User: The target is a bacterial methylated-DNA--protein-cysteine methyltransferase.

Target sequence: MAAVRITDFQRRVYAAVSRVPPGRVTTYGALAAHLGCGSARAVGQALRRNPFAPRVPCHRVIAASLHIGGFAGERAGAEVARKRALLAREGVRFRNGRLADAGRLHRFEGA

Starting nanobody sequence: QVQLQESGGGLVQAGGSLRLSCAASGSISSLIAMGWYRQAPGKEREFVAAISFGGSTKYRDSVKGRFTISRDNAKNTVYLQMNSLKPEDTAVYYCAALDILRLGGDDYWGQGTQVTVSS

Predicted structure:
């Protein structure tokens, strides 16, 4: 499909995050581990460049500390508020900036 | 499974217009792009236009300025507005959809709709 120009790494990241269902979240590190990638930063960069949000649900990826983290290249302000709103619509809540319910964490199946 | 249903094809005189529609149904939550290909008799299938879920568009050079692709996210439908049609645009037009989860990157395909442009 000629309108879709993404790297193989971006494709792998987007396919993996697309398996995180509404109402669940994962972390940059867990996603990197699932992909066999040694860099959560590289995963984060691929998610910031996501041209298919929110259908490819990069908003469902949070920091390892369980803080909401950044969104669309921003760590505060309007984009983080939008991430919080998207997650809230899916029933995902934060208390004192941290994920309120650790049961919302998505577990990737081993490969 | 994803089903793609095309409509809007037909016979039109050169210089005329047609609007093709493609509705997607089924397991569509992971579709990231939709578009149109065409195949004239004895020719290879060729790319016409595509639109990504983020709104990015791409066109075959020979249709730029005459054709416009658009989408309605609420209905999971893409449209191809075809203006200033030429006899060379005569083909079966196929809708295609790309699923981020599908291994190998194979597209889903519709059944096709005939477009015939008379001189």
């Amino acid at each position: 499909m000629a309108a879709v120009r993404i790297t193989d790494f971006q494709r792998r990241v987007y396919a993996a995050v697309s398996r995180v269902p509404p109402g669940r979240v994962t972390t940059y590190g867990a996603l990197a581990a699932h992909l066999g990638c040694g860099s959560a930063r590289a995963v984060g960069q691929a998610l910031r460049r996501n041209p298919f949000a929110p259908r490819v649900p990069c908003h469902r990826v949070i920091a390892a500390s369980l803080h909401i983290g950044g969104f669309a290249g921003e760590r505060a302000g309007a984009e983080v508020a939008r991430k919080r709103a998207l997650l809230a619509r899916e029933g995902v809540r934060f208390r004192n900036g941290r994920l309120a319910d650790a049961g919302r964490l998505h577990r990737f199946e081993g490969a | 499974q994803v089903q793609l249903q095309e409509s809007g094809g037909g016979l039109v005189q050169a210089g005329g217009s047609l609007r093709l529609s493609c509705a997607a149904s089924g397991s569509i939550s992971s579709l990231i792009a939709m578009g149109w290909y065409r195949q004239a008799p004895g020719k290879e299938r060729e790319f016409v236009a595509a639109i990504s879920f983020g709104g990015s568009t791409k066109y075959r050079d020979s249709v730029k300025g005459r054709f416009t692709i658009s989408r309605d996210n609420a209905k999971n439908t893409v449209y191809l507005q075809m203006n200033s049609l030429k006899p060379e645009d005569t083909a079966v037009y196929y809708c295609a959809a790309l699923d981020i989860l599908r291994l190998g990157g194979d597209d889903y395909w519709g059944q096709g709709t005939q477009v015939t442009v008379s001189s």

Every structure and outcome here is a computed prediction, not a laboratory measurement.

What happens when the binder takes L31I, A33E and K58R?

Model: Computed binding goes down sharply. In the starting binder, Leu31 makes a backbone hydrogen bond to target Arg55, Ala33 grazes target Met1 and Val4, and Lys58 rests against target Ala2 and Ala3. The candidate cannot be placed reliably, so its contacts offer no explanation.

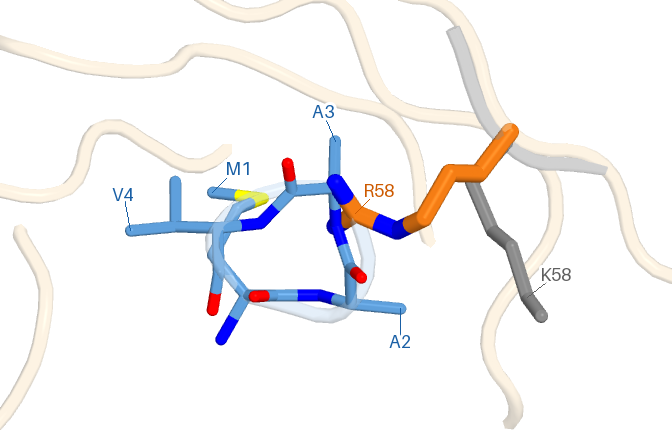
K58R is overlaid on the earlier pose near target Met1 to Val4, with the old side chain gray, the new one orange and target residues blue. Dashes in these pictures mark polar contacts in a single prediction; a bond that most other predictions lack is treated as absent in the text.

User: What about I32N with G105D?

Model: Predicted binding is greatly reduced. Binder Ile32 in CDR1 lies against target Phe52, while binder Gly105 in CDR3 only brushes target Arg11. A polar asparagine may suit the aromatic ring poorly, but there is no dependable new structure to check.

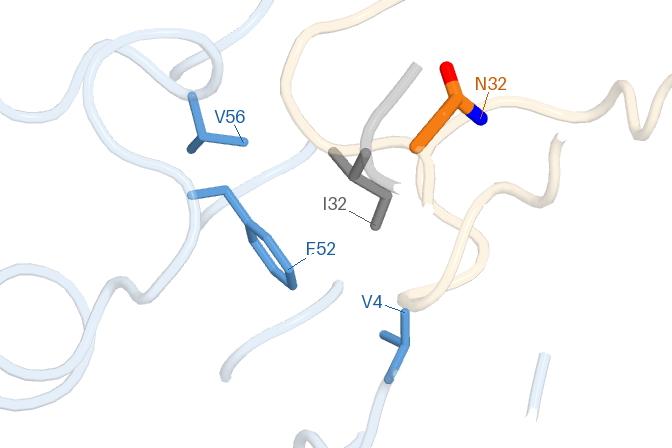
I32N is overlaid on the earlier pose beside target Val4, Phe52 and Val56.

User: And L31D with A50V?

Model: This candidate is far inferior by the score, and its placement is uncertain. It alters binder Leu31, bonded to target Arg55, and binder Ala50, which touches target Met1. Either the new charge or the added bulk could be responsible.

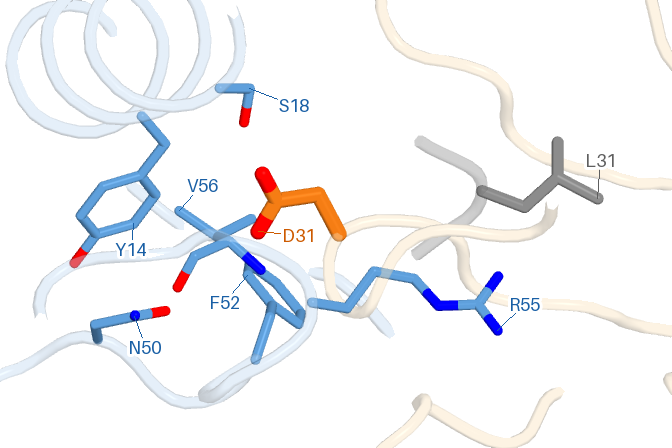
L31D is overlaid on the earlier pose near target Tyr14, Phe52 and Arg55.

User: How do L31I, S52T and F53Y fare?

Model: Predicted binding is essentially unchanged, so the starting design stays. Binder Ile31 and Tyr53 preserve the contacts with target Arg55, and binder Thr52 meets target Phe52 more fully than serine does. Binder Tyr37 and Asp107 gain hydrogen bonds to the target backbone at Ala2 and Met1, but binder Lys58 leaves target Ala2 and binder Asn76 loses its bond to Arg55. These shifts may cancel out.

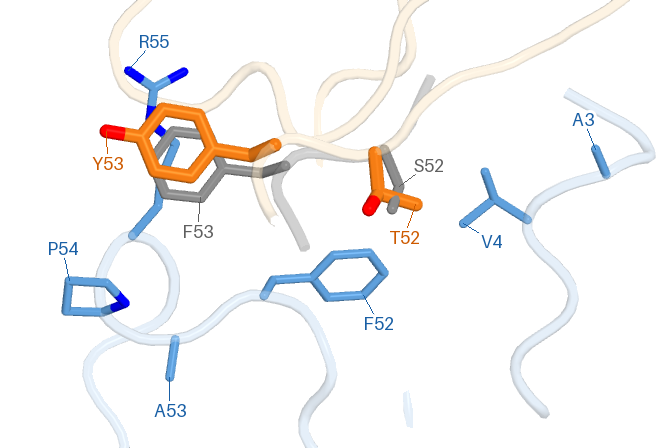
F53Y and S52T appear with target Phe52, Pro54 and Arg55.

User: What do A50M, G105Y and D107L do?

Model: They are predicted to destabilize the complex severely. Binder Ala50 sits against target Met1, while binder Gly105 and Asp107 skim target Arg11 and Met1, respectively. Larger side chains at 50 and 105 might crowd this area, though no reliable arrangement emerges.

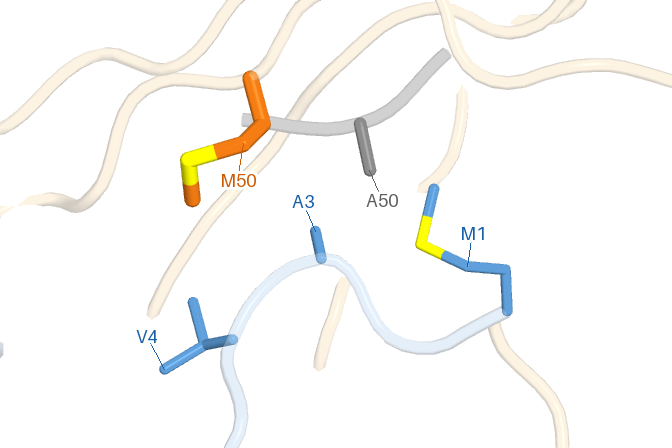
A50M is shown with target Met1, Ala3 and Val4.

User: Suppose the changes are F53M and A97Y.

Model: Computed binding goes down steeply, leaving the binder's position unclear. Binder Phe53 in CDR2 lies against target Arg55, and binder Ala97 hardly reaches target Met1. Aromatic rings pair well with arginine, so losing the ring may matter, as may the bulk added at 97.

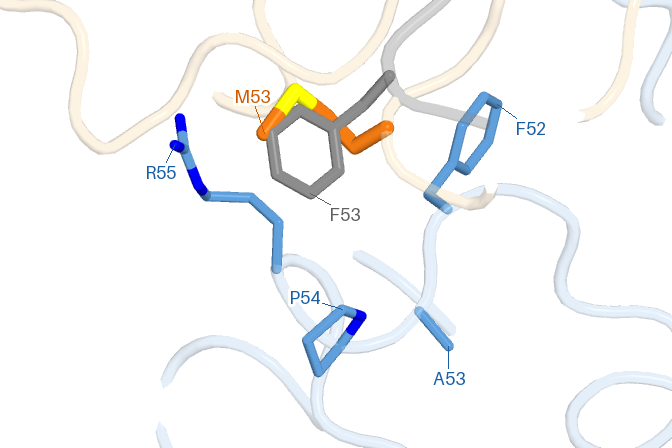
F53M is shown beside target Phe52 to Arg55.

User: What comes of I32V and L98D?

Model: Predicted binding is improved, making this the best design so far. Binder Val32 keeps the contact with target Phe52. In CDR3, Leu98's nonpolar contacts with target Met1 and Val4 give way to a salt bridge between Asp98 and target Arg11. Binder Asp99 adds a backbone hydrogen bond to that arginine, though some contacts elsewhere disappear, including binder Asn76's bond to target Arg55. The charge pairing is a plausible cause, but neither change is tested alone.

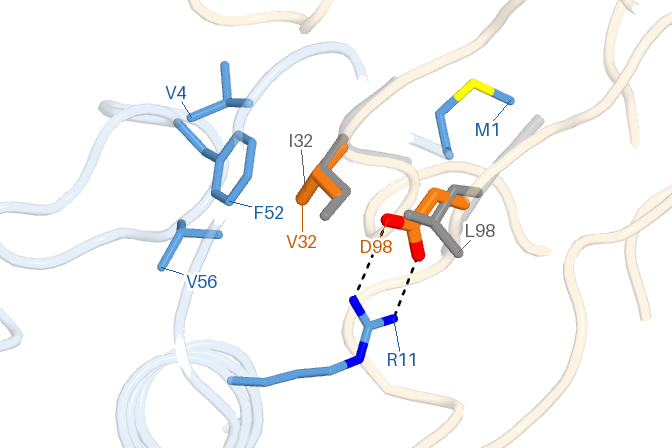
L98D and I32V appear with target Met1, Val4, Arg11 and Phe52.

User: Building on that, what about I100V and D107S?

Model: Predicted binding is much reduced. Binder Ile100 nestles among target Arg11, Tyr14 and Val56, and binder Asp107 touches target Met1 and hydrogen-bonds to its backbone. Shorter side chains may fail to reach these partners, although the new complex is too uncertain to tell.

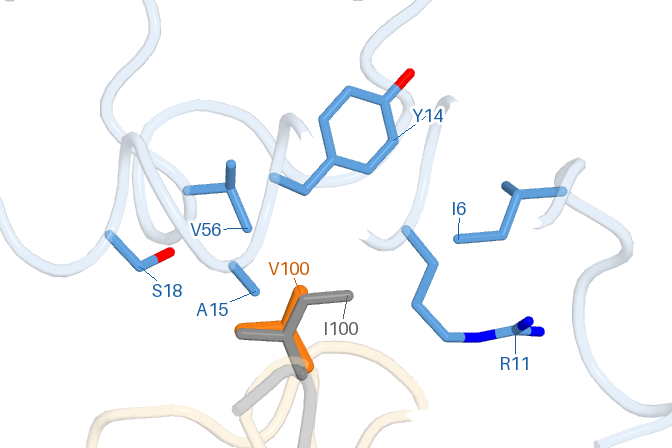
I100V is shown among target Arg11, Tyr14, Ala15 and Val56.

User: And K58R, D98L and I100V together?

Model: The result is far inferior by the score, with no trustworthy placement. Leucine at binder 98 cannot form the salt bridge to target Arg11, and valine trims binder Ile100. Binder Lys58 only grazes target Ala2 and Ala3 beforehand, but its change cannot be ruled out.

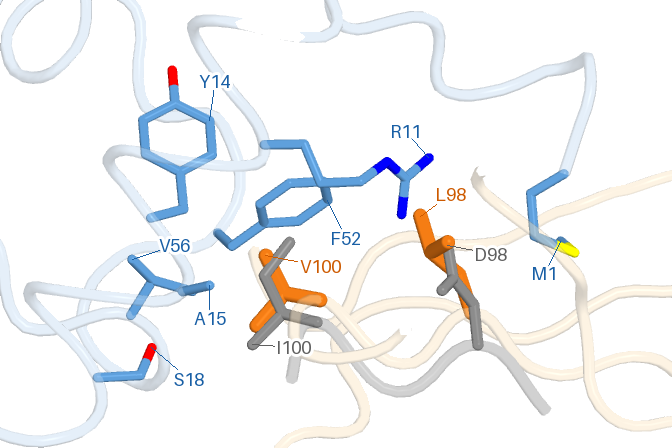
I100V and D98L appear with target Met1, Arg11, Tyr14 and Val56.

User: How does a candidate with A33G, F53L and I100M compare?

Model: Computed binding goes down a long way. The changes affect binder Ala33 near target Met1, the ring of binder Phe53 against target Arg55, and binder Ile100 beside target Tyr14. Hydrophobicity without the original shape may be insufficient, but no firm structure supports that inference.

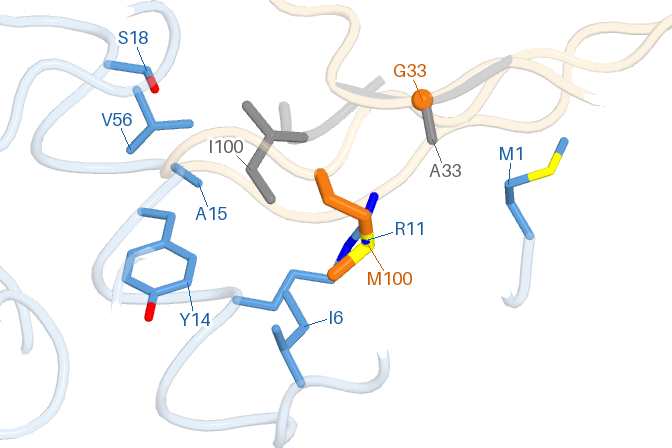
I100M and A33G are overlaid on the earlier pose near target Met1, Arg11 and Tyr14.

User: What happens with S30T, L31I and S52I?

Model: Computed binding goes up, and all three carry forward. Binder Ile52 presses against target Phe52, which serine scarcely reaches, plausibly giving the ring a better nonpolar partner. Binder Thr30 now brushes target Ser18, and binder Ile31 keeps the backbone bond to target Arg55. Framework Tyr37 gains a hydrogen bond to the target backbone at Ala2, although binder Arg71 comes near the similarly charged Arg55. No single change can take the credit.

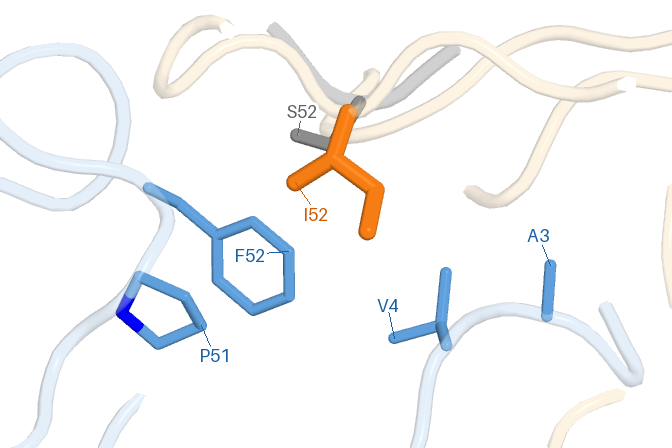
S52I is shown with target Ala3, Val4, Pro51 and Phe52.

User: What about I28V, D98G and G105Y?

Model: They are predicted to destabilize the complex greatly. Binder Val28 retains the backbone bond to target Arg55, but binder Gly98 loses the salt bridge to target Arg11 and most contact with target Met1. Binder Tyr105 only skims Arg11, while binder Ile100 and Leu103 lose contact with target Arg11 and Arg12, respectively. CDR3 appears to loosen from the helix.

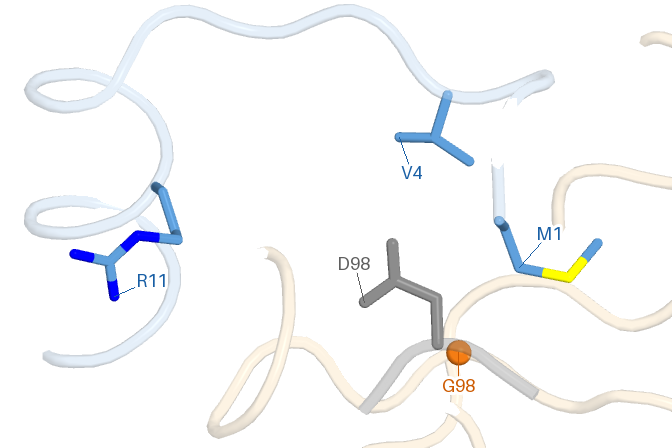
D98G is shown with target Met1, Val4 and Arg11.

User: And S29E, D99I and L103I?

Model: Predicted binding is sharply reduced. Binder Ser29 and Asp99 lightly touch target Arg55 and Arg11, respectively, while binder Leu103 lies along target Arg11 and Arg12. Removing an acid or reshaping the leucine near those arginines could hurt, but the new contacts are unresolved.

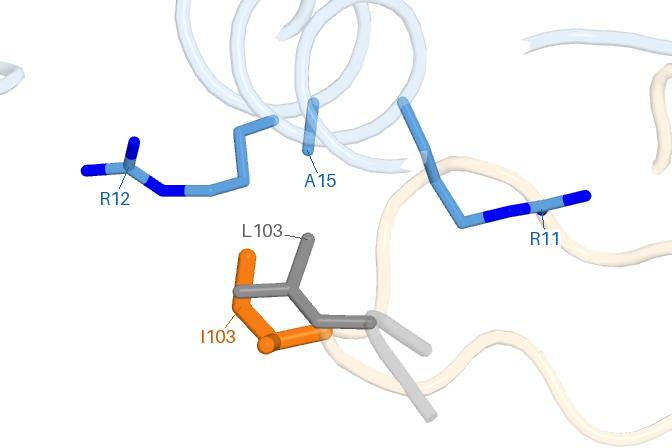
L103I appears beside target Arg11, Arg12 and Ala15.

User: How do F53Y, D98Y and G104N fare?

Model: This candidate is inferior by the score. Binder Tyr53 touches target Pro54 as well as Arg55, and binder 104 has no lasting contact before or after. Binder Tyr98 lies against target Met1 and Val4 but gives up the salt bridge, and binder Leu103 leaves target Arg11 and Arg12. Nonpolar contact at 98 seems a poor substitute for charge pairing.

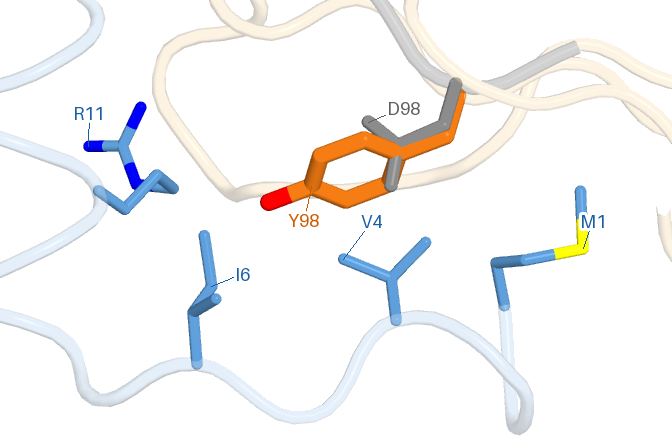
D98Y is shown with target Met1, Val4, Ile6 and Arg11.

User: What do A97V and L101D do?

Model: Computed binding goes down heavily. Binder 97 just grazes target Met1 either way. Binder Leu101 rests on target Ala15 and Arg19, whereas Asp101 hardly meets them, suggesting that this spot favors nonpolar bulk despite the arginine. Binder Asp98 also loses its salt bridge to target Arg11.

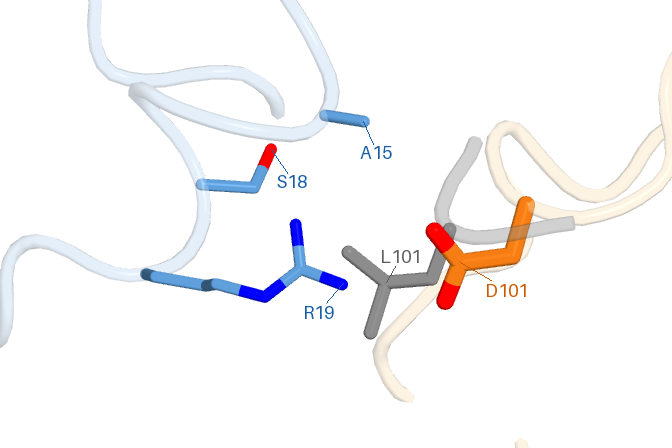
L101D appears with target Ala15, Ser18 and Arg19.

User: Suppose the binder takes A50K, L103F and G105Q.

Model: Predicted binding is greatly reduced, with no reliable bound arrangement. Each change enlarges a binder residue: Ala50 against target Met1, Leu103 against target Arg11 and Arg12, and Gly105 at the edge of Met1 and Arg11. Crowding is possible, but the contacts cannot establish it.

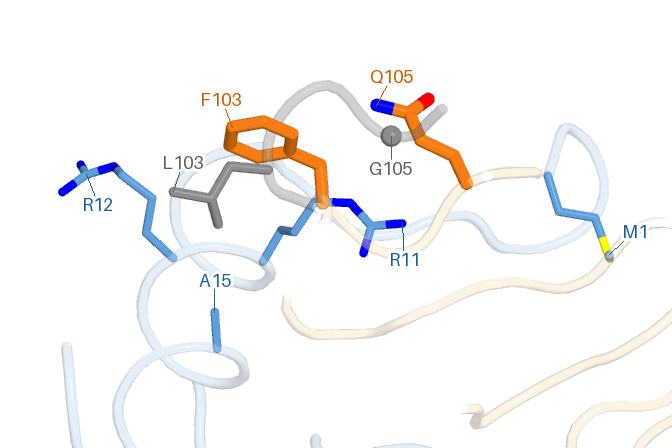
L103F and G105Q are overlaid on the earlier pose near target Met1, Arg11 and Arg12.

User: What about I52L with D98A?

Model: The pair is predicted to destabilize the complex. Binder Leu52 still meets target Phe52, and binder Ala98 still meets target Met1. However, the salt bridge to target Arg11 disappears, along with binder Leu103's contact with target Arg12. The missing acid is the likelier cause.

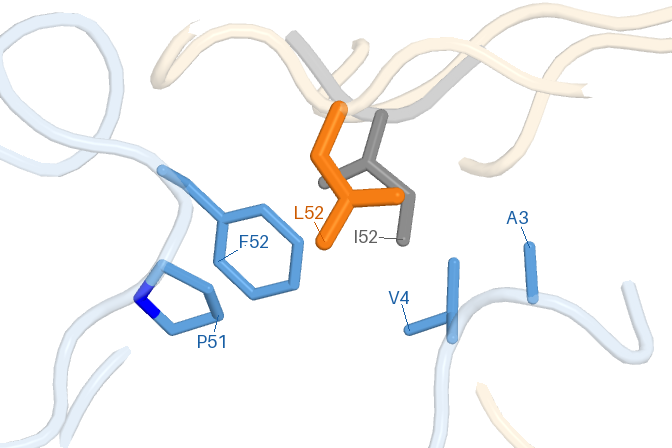
I52L is shown with target Ala3, Val4, Pro51 and Phe52.

User: And F53Y, K58Q and G104N?

Model: This candidate is superior by the score and becomes the best design so far. Binder Gln58 keeps lysine's contact with target Ala3 and adds a hydrogen bond to its backbone, a role that suits an amide. Binder Tyr53 stays against target Arg55, binder Asn104 finds no steady partner, and binder Asp98 gains a bond to the backbone of target Met1. The added hydrogen bonds may explain the gain, though K58Q is not isolated.

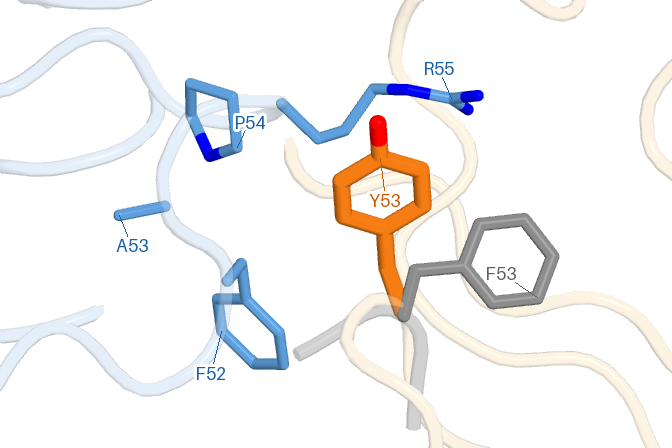
F53Y is shown beside target Phe52 to Arg55.

User: How do S29H, D99E and G105S compare?

Model: Computed binding goes down sharply. Binder His29 preserves serine's backbone bond to target Arg55, but binder Glu99 loses aspartate's backbone bond to target Arg11, and binder Ser105 loses glycine's faint contacts. Binder Asp98 no longer hydrogen-bonds to target Met1, and binder Ile100 and Leu103 leave target Ala15 and Arg12. A disturbed CDR3 seems to outweigh new contacts from binder Tyr37 and Ile52.

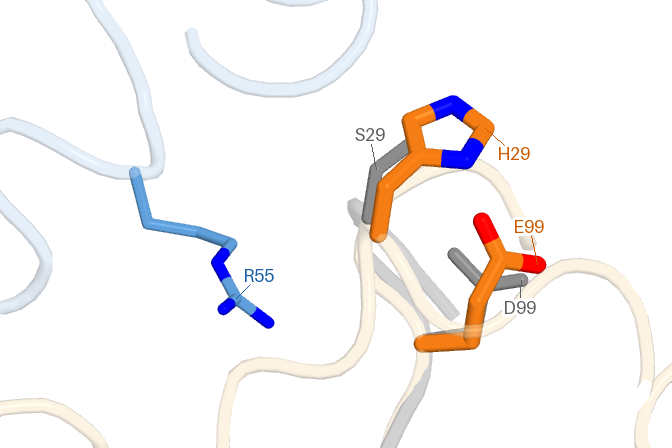
S29H and D99E are shown with target Arg55.

User: Which design is best overall?

Model: It carries S30T, L31I, I32V, S52I, F53Y, K58Q, L98D and G104N. Its predicted binding is greatly improved over the start, and its interface is modelled with confidence.

Its sequence is: QVQLQESGGGLVQAGGSLRLSCAASGSISTIVAMGWYRQAPGKEREFVAAIIYGGSTQYRDSVKGRFTISRDNAKNTVYLQMNSLKPEDTAVYYCAADDILRLNGDDYWGQGTQVTVSS

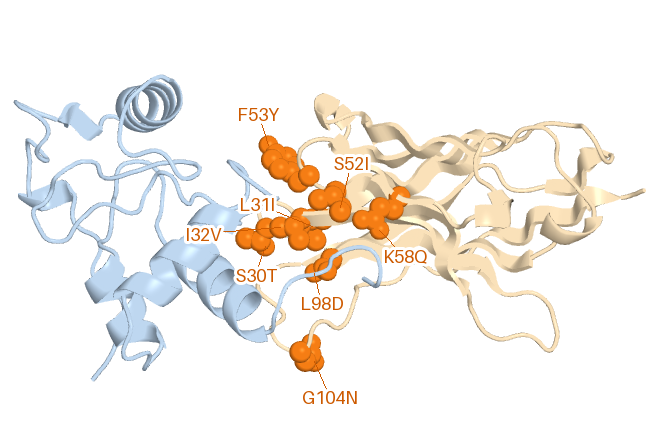
The whole complex shows the target in pale blue and the binder in pale orange, with side chains that differ from the start as orange spheres.

User: What does this target want from a binder?

Model: The predictions favor a CDR3 that combines charge pairing with nonpolar contact along the target helix. Binder Asp98 pairs with target Arg11, supported by backbone bonds from binder Asp99 and Arg102. Binder Ile100, Leu101 and Leu103 cover target Arg11, Arg12, Tyr14, Ala15 and Arg19.

At the target's loop, they favor aliphatic side chains at binder 32 and 52 against target Phe52, and an aromatic ring at binder 53 against target Arg55, which also takes backbone bonds from binder 28, 29 and 31. The backbone of target Met1 to Ala3 suits hydrogen-bonding partners such as binder Tyr37, Gln58, Asp98 and Asp107.

They disfavor replacing binder Asp98 or Asp99, altering the hydrophobic residues at 100, 101 and 103, and enlarging Ala50, Ala97 or Gly105. Every candidate combines changes, so each of these preferences remains an inference.